Redesigning a minibinder against a Pseudomonadota transcriptional repressor

The binder covered a largely hydrophobic surface on a transcriptional repressor from Pseudomonadota, where leucines and valines from strands lay beside a helix and the tail of the chain. The binder itself had 65 residues in three helices.

Target sequence: MNAVSLTLLQRLRSAGVTPTAARIGVLQVLEAQDPRRLNSEEIFRELRRRGMRTSLSTVYRITQRLHAVRLLLRELDDTGKVHYRLQWTRHEAPCVRVVCRRSGQSVQLDDVDLHAGLIAAAARAGLNVAGRTLVLELPAL

Starting binder: SRAEVRADAQELLRPQIEGDESAFKKNLIRVIKKYVVGGDHEGFELFQEIFEELKEAYEAEAAAQ

Structure prediction before any mutation:
């Protein structure tokens, strides 16, 4: 069973867009890949891999619609191709997500000191992750 | 110490069992700050072992009810 986030449903309804399975699916793909941007073909391939039977033309229309209602950001890559990303994740404060490996459940922790502390800890280990949402994977939670 | 780690694990498990999301998040933030940000890698490994043991014991006892 695919879990549907209440946040995604609420965002669609608040934008005046009926939450069809395909529209929810596009948002879920972009949420899972965030902050990586995807073009429509990449979104289509991810939807197909997840078992959704949605045509590429339908994905193209959905991304255009969701951009028009300001749920997606549209950006050009180095070759001039259009890529999409969720609008609200660009404007939200960076956060920490904790994912349980055993269950696949996750929780979002909105604590600025925690996020800053993890960035500093990563920097001590030689990793620059400033400005990114951090995912901490635990074996059992 | 093991006792301290066990207490931290119990304080995280309790709100998870009770379904108190706010308390769960607050206590999880505290644990991550203490062990991960604080660099206590041995303590964090022990925490994970004890938390898993406590959770499995709770689930086993609940199944027997």
């Amino acid at each position: 069973m695919n879990a549907v986030s209440l946040t995604l449903l609420q965002r669609l309804r608040s934008a005046g867009v009926t939450p069809t399975a395909a529209r929810i699916g596009v948002l879920q793909v972009l949420e899972a890949q965030d902050p990586r941007r995807l073009n429509s073909e990449e979104i289509f391939r991810e939807l197909r891999r997840r078992g959704m039977r949605t045509s590429l033309s339908t994905v193209y229309r959905i991304t255009q619609r969701l951009h028009a209602v300001r749920l997606l950001l549209r950006e050009l890559d180095d070759t001039g191709k259009v890529h999409y990303r969720l609008q609200w994740t660009r404007h939200e404060a960076p956060c920490v997500r904790v994912v349980c490996r055993r269950s696949g459940q996750s929780v979002q922790l909105d604590d600025v000191d925690l996020h800053a502390g993890l960035i500093a800890a990563a920097a001590r280990a030689g990793l620059n992750v400033a400005g990114r949402t951090l995912v901490l994977e635990l074996p059992a939670l | 110490s093991r006792a301290e780690v066990r207490a931290d694990a119990q304080e995280l498990l309790r709100p998870q069992i009770e379904g108190d999301e706010s308390a769960f998040k607050k206590n999880l933030i505290r644990v991550i700050k203490k062990y991960v940000v604080g660099g206590d890698h041995e303590g964090f490994e022990l925490f994970q072992e004890i938390f898993e043991e406590l959770k499995e014991a709770y689930e086993a006892e609940a199944a027997a009810q």

Binder helix 2 lay across target strand residues V98, V107, L109 and L136 and helical residues L114, G117 and L118. Helix 3 reached the target's L138 and R102, and all three helices met its terminal L141. Throughout, residues numbered above 65 belong to the target and the rest to the binder. All structures and changes in binding came from computation, with nothing measured in the lab. Each round altered the current lead, the best design up to that point.

Round 1. I29F, K33Y and E52V were made in the starting binder. I29 had rested on the target's L109, D111 and L114, K33 had paired with D111 and touched D113 and L114, and E52 had paired with R102. With these replacements, the binder ranked below the current lead in predicted binding and was dropped. It could not be placed reliably on the target, so crowding by the two new rings was only a possible explanation.

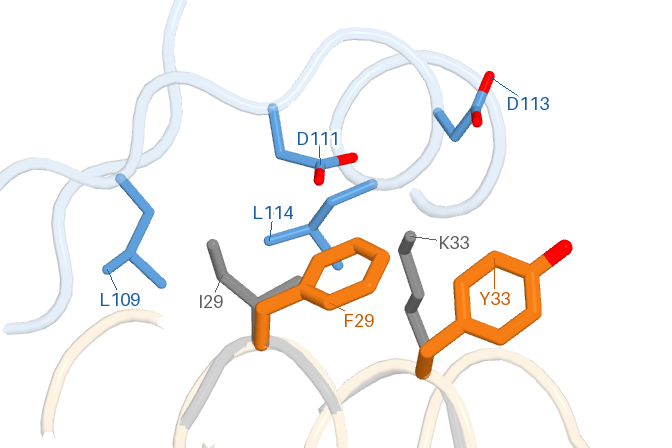
I29F and K33Y are overlaid on the earlier pose near target L109, D111, D113 and L114, with old side chains gray, new ones orange and target residues blue. Here and below, any dashes link polar atoms that lie close in one sampled model; the text goes by what most predictions agree on, which may be fewer bonds.

Round 2. L28Q, V37L and E52I came next. L28 had contacted target V98, L109 and L141, V37 had sat against G117 and L118 with a backbone hydrogen bond to R124, and E52 had formed its salt bridge with R102. With these in place, modelled binding was weaker than for the current lead, which stayed. No dependable complex emerged, though polar glutamine plausibly suited the greasy strand surface poorly.

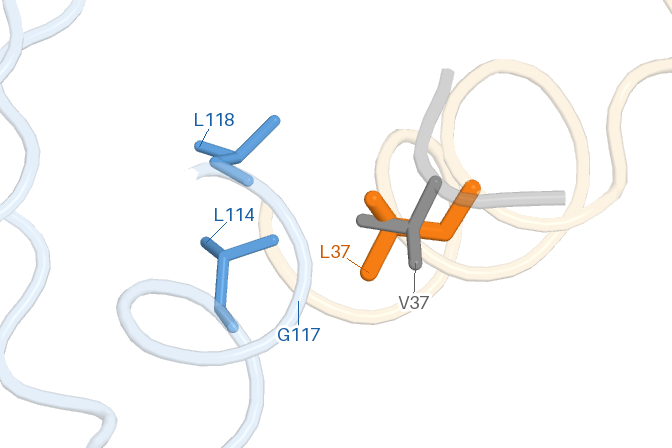
V37L is shown with target L114, G117 and L118.

Round 3. L28V and V37T revisited two of those sites, while F44M replaced a ring lying on target L138. The current lead was predicted to remain the better binder and was kept. V28 reached only L109, whereas T37 and M44 preserved the old contacts and Q48 gained a hydrogen bond to the A140 backbone. Valine's shorter reach, which lost V98 and L141, was a likely contributor.

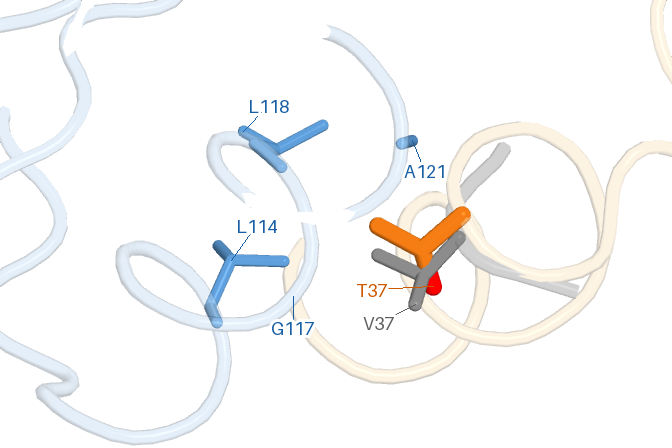
V37T appears beside target L114, G117, L118 and A121.

Round 4. L28M and I29L altered two neighbors on target L109, and E56D changed a residue with no lasting target contact. Carrying these, the binder was expected to bind like the current lead, and it was not adopted. M28 met V98, L138 and L141, L29 kept D111 and L114, and D56 paired with R102. Q16 gained hydrogen bonds to S103 and Q105 and F24 reached C100, but K33 left D113 and K55 lost its bond to L141. The gains and losses may have cancelled.

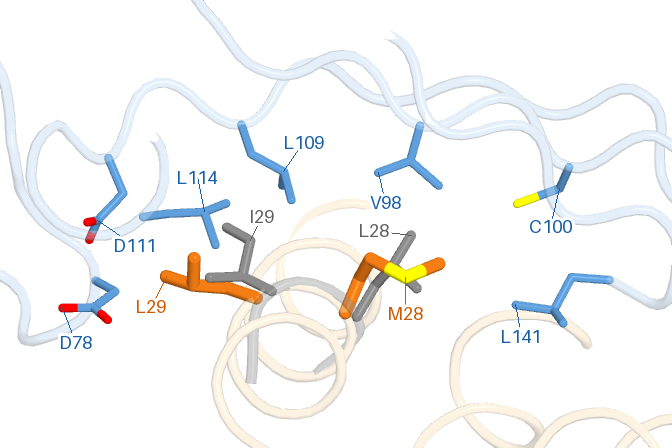
L28M and I29L, with the old binder overlaid on the new pose, are shown among target D78, V98, C100, L109, D111, L114 and L141.

Round 5. I29P replaced the isoleucine on target L109, D111 and L114, and Q48Y replaced a glutamine that grazed P139. When both entered the current lead, predicted binding declined, and neither was retained. P29 lost L114, while Y48 lay against P139 and A140 and hydrogen-bonded to the latter's backbone. Proline lacks the amide hydrogen that a helix needs, so strain in helix 2 may have outweighed the added contacts.

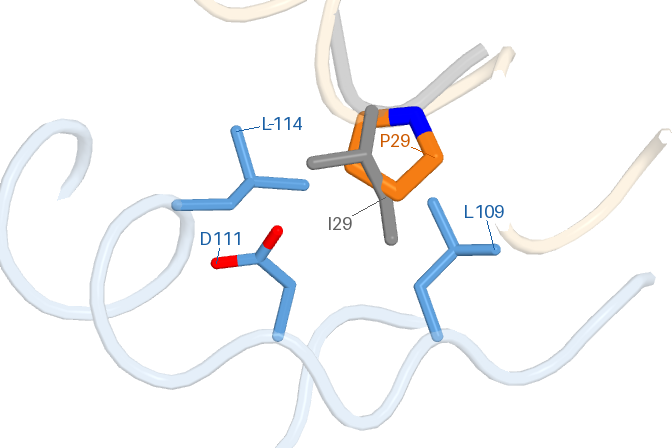
I29P is drawn with target L109, D111 and L114.

Round 6. K25F, I32K and E52L were combined. K25 had lain along target V107 and L109 and bonded to the Q108 backbone, I32 had nestled against L114 and L136, and E52 had paired with R102. Incorporating them reduced predicted affinity sharply, and they were discarded. The binder's position became uncertain. Burying a lysine among leucines would be costly, although its effect could not be separated from the others.

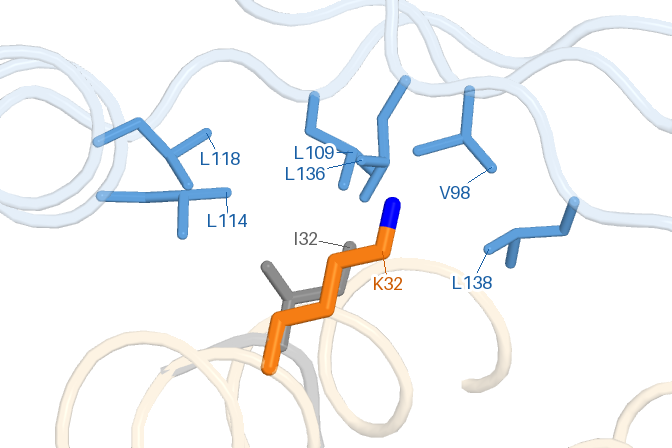
I32K is superimposed on the earlier pose amid target V98, L109, L114, L118, L136 and L138.

Round 7. L12D changed a helix 1 leucine that brushed target L141, I29L returned to the site on L109, D111 and L114, and E56Y replaced a glutamate without a steady partner. With this set, the binder ranked far below the current lead in computed binding and was set aside. No reliable contacts were available to explain it. I29L had been tolerated in round 4, so suspicion fell on the others, perhaps on aspartate disturbing the binder's own fold.

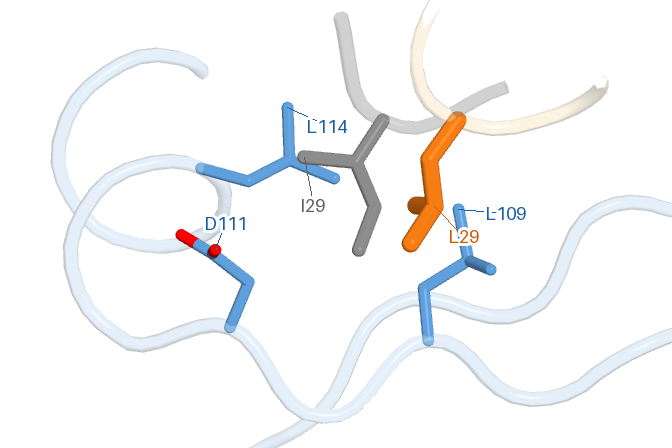
I29L is laid over the earlier pose beside target L109, D111 and L114.

Round 8. K33Q replaced the lysine that paired with target D111 and touched D113 and L114, and F44W enlarged the ring on L138. With both in place, predicted binding was stronger, and this design became the current lead. Q33 kept only L114, and W44 stayed on L138. Q48 gained L138 and E52 gained P139, while F51 lost L141. Tryptophan may have reseated helix 3 along the target's tail, though neither replacement was tested alone. The D111 salt bridge appeared dispensable.

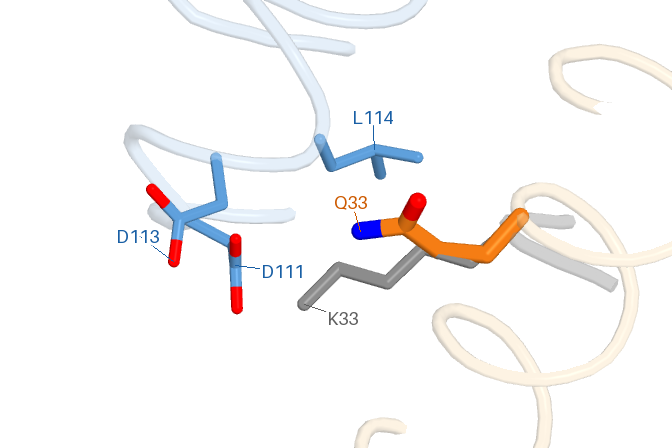
K33Q is shown next to target D111, D113 and L114.

Round 9. K25L changed the lysine on target V107, Q108 and L109, and L28Y changed the leucine now resting on V98 and L109. The current lead was predicted to be much the better binder and remained in place. The variant found no trustworthy binding arrangement. Tyrosine may have been too bulky against the strands, and a leucine side chain could offer the Q108 backbone no hydrogen bond.

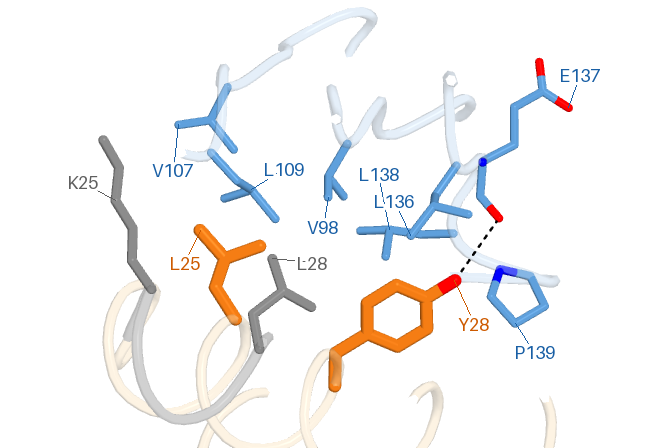
L28Y and K25L appear with target V98, V107, L109, L136, E137, L138 and P139.

Round 10. V36L and V37K altered adjacent valines, both touching target L118, with V37 also meeting G117 and R124. Carrying the pair, the binder was modelled to bind far worse than the current lead and went no further. L36 shifted to L136 and K37 kept only G117, so both left L118 and the backbone bond to R124 disappeared. Glycine lets another helix approach closely, and longer side chains probably spoiled that fit.

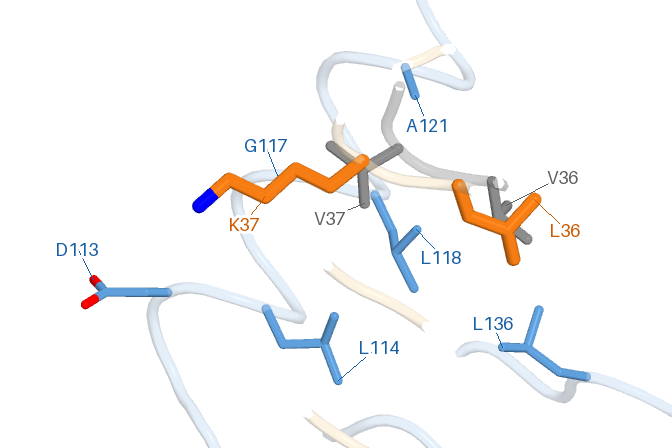
V37K and V36L are drawn near target D113, L114, G117, L118, A121 and L136.

Round 11. Q16M replaced a glutamine hydrogen-bonded to the target's L141 backbone, and I32M replaced the isoleucine now touching L114, L118 and L136. When they were introduced, computed binding declined, leaving the current lead unchanged. M16 had no stable partner, M32 traded L118 for V98, and Q48 slipped off P139. Either the missing hydrogen bond or the different fit of flexible methionine could have been responsible.

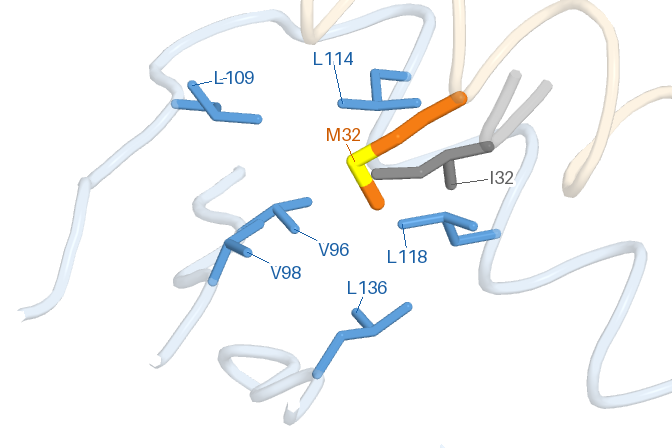
I32M is shown among target V96, V98, L109, L114, L118 and L136.

Round 12. Q33G removed a side chain resting on target L114, and E52R reversed the charge of one lying on P139. Incorporating them left predicted affinity about the same, so the current lead stood. G33 scarcely reached L114 and R52 lay on A140, while F24 gained V107 and F51 gained A140 and L141. Neither original side chain seemed essential, although the added packing may have masked a loss.

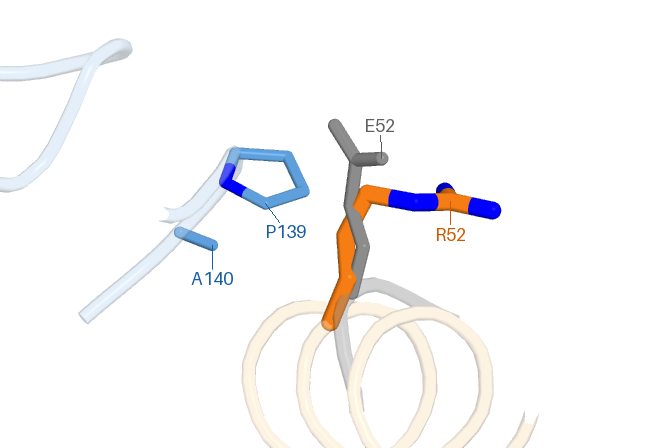
E52R appears alongside target P139 and A140.

Round 13. Q16K, F51Y and K55L all lay near the target's tail. Q16 and K55 had hydrogen-bonded to the L141 backbone, K55 had also leaned on that residue, and F51 had skimmed A140. With these replacements, the binder ranked above the current lead in predicted binding and succeeded it. K16 and Y51 each bonded to the L141 backbone and packed against the residue. L55 only grazed R102, A140 and L141, and E52 left P139. The lysine amine and tyrosine hydroxyl plausibly suited the exposed oxygens at the chain's end, but no replacement could be credited individually.

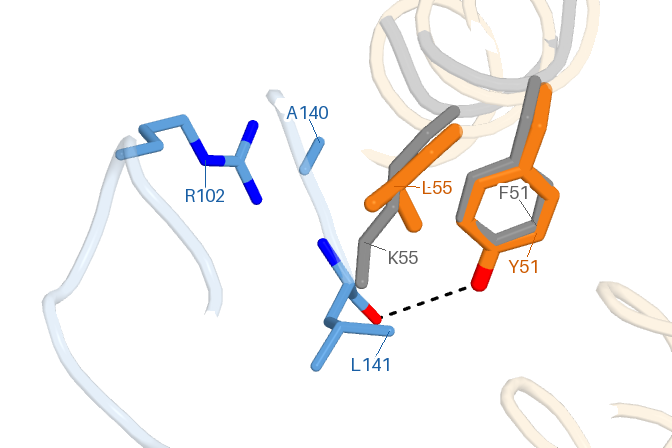
K55L and F51Y are shown with target R102, A140 and L141.

Round 14. I29T and Q48A shortened two side chains, the first on target L109, D111 and L114 and the second on P139. With them in place, modelled binding was stronger than for the current lead, and both were carried forward. T29 kept D111 and L114, A48 still met P139, and Y51 gained A140. Threonine may have suited the polar edge beside D111, while small, helix-favoring alanine may have let helix 3 settle closer.

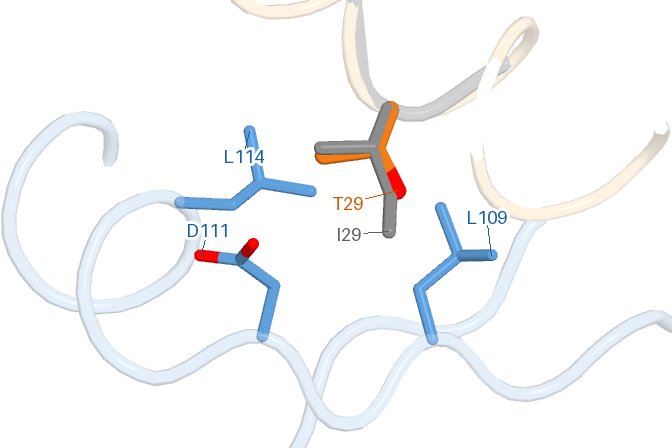
I29T is drawn beside target L109, D111 and L114.

Round 15. I32Y enlarged the residue on target L114, L118 and L136, and Y51W enlarged the one on A140 and L141. The current lead was expected to be the better binder by a wide margin and was retained. Y32 exchanged L118 for V98, and W51 bonded to the A140 backbone but lost the earlier packing. L55 gained A140 as E52 lost it, and K25 lost its bond to Q108. The larger rings probably shifted the binder out of its close fit.

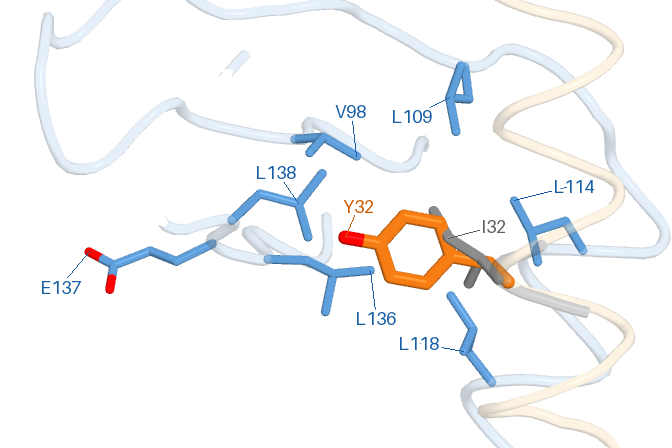
I32Y appears amid target V98, L109, L114, L118, L136, E137 and L138.

Round 16. I32R and E52R put arginine at the site on target L114, L118 and L136 and at the site on P139 and A140. Carrying both, the binder was predicted to bind far worse than the current lead and was rejected. Its placement was unresolved. Because E52R had been tolerated in round 12, a charge among the target's leucines was the likelier cause.

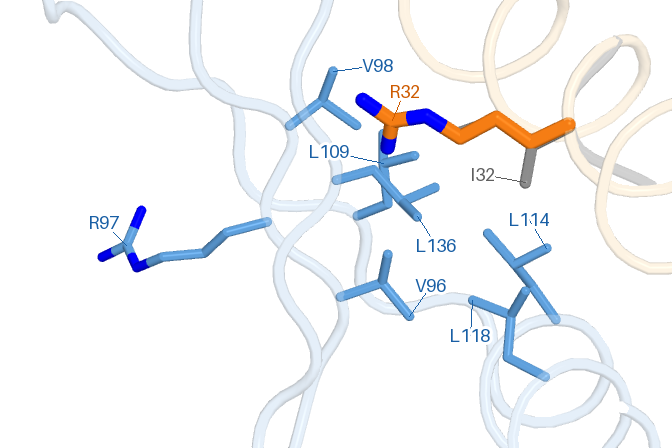
I32R is overlaid on the earlier pose with target V96, R97, V98, L109, L114, L118 and L136.

Round 17. I32E and E52Q changed the same residues, one facing the target's leucines and the other P139 and A140. When they entered the current lead, computed binding fell steeply, and neither was kept. Again no convincing complex formed. Taken with the lysine and arginine variants, this suggested that the leucine patch accepted neither sign of charge.

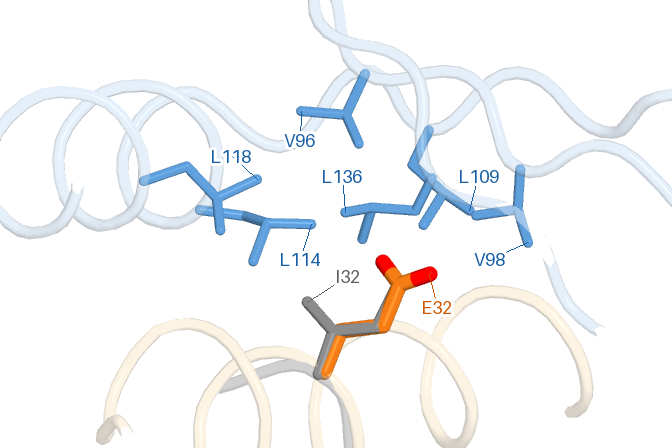
I32E is superimposed on the earlier pose near target V96, V98, L109, L114, L118 and L136.

Round 18. Y51F removed the hydroxyl from the ring on target A140 and L141, and L55Y replaced a leucine in glancing contact with R102, A140 and L141. Incorporating them reduced predicted affinity, so the current lead stayed. F51 held A140 but lost L141, and Y55 remained as peripheral as leucine had been. The hydroxyl may have helped to position the ring against the tail.

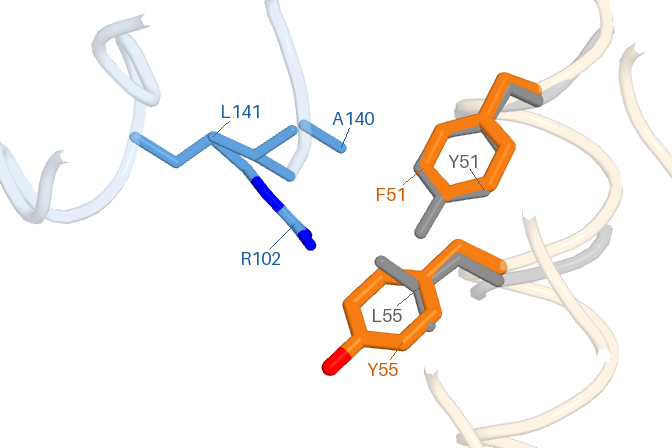
Y51F and L55Y are drawn with target R102, A140 and L141.

The best design overall came from round 14 and carried Q16K, I29T, K33Q, F44W, Q48A, F51Y and K55L. It ranked far above the starting binder in predicted binding, and its interface was modelled with confidence.

Final binder: SRAEVRADAQELLRPKIEGDESAFKKNLTRVIQKYVVGGDHEGWELFAEIYEELLEAYEAEAAAQ

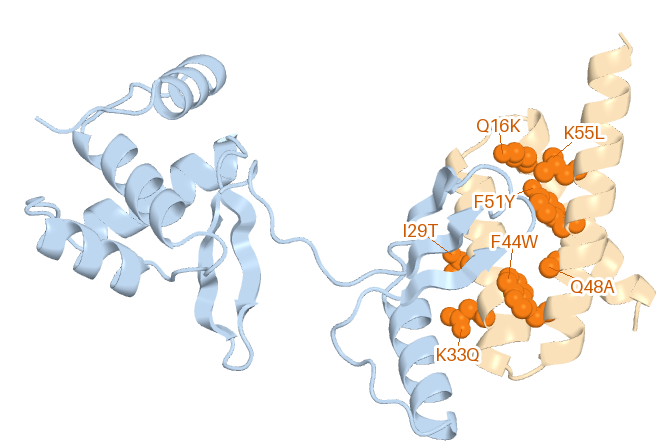
The whole final complex is shown with the target pale blue, the binder pale orange and side chains that differ from the start as orange spheres.

The predictions favored a compact hydrophobic center on binder helix 2: I32 against target L114, L118 and L136, L28 on V98 and L109, and valines at 36 and 37 close to the target helix. Hydrogen bonds flanked it, from K25 to the Q108 backbone and from the V37 backbone to R124, while neutral, polar T29 and Q33 suited the edge near L114. Along the target's tail, the favored combination was W44 on L138, small A48 on P139, Y51 on A140 and L141, and K16 donating a hydrogen bond to the L141 backbone. The starting salt bridges appeared unnecessary, although E59 paired with R102 in the final model.

Because replacements always came in groups, these preferences remained inferences. On that footing, the predictions argued against charge or a bulky ring at binder position 32, where even methionine appeared in a weaker design. They also disfavored short, polar or aromatic residues at 28, longer side chains at 36 and 37, proline within helix 2, and giving up hydrogen bonding or packing at the target's L141.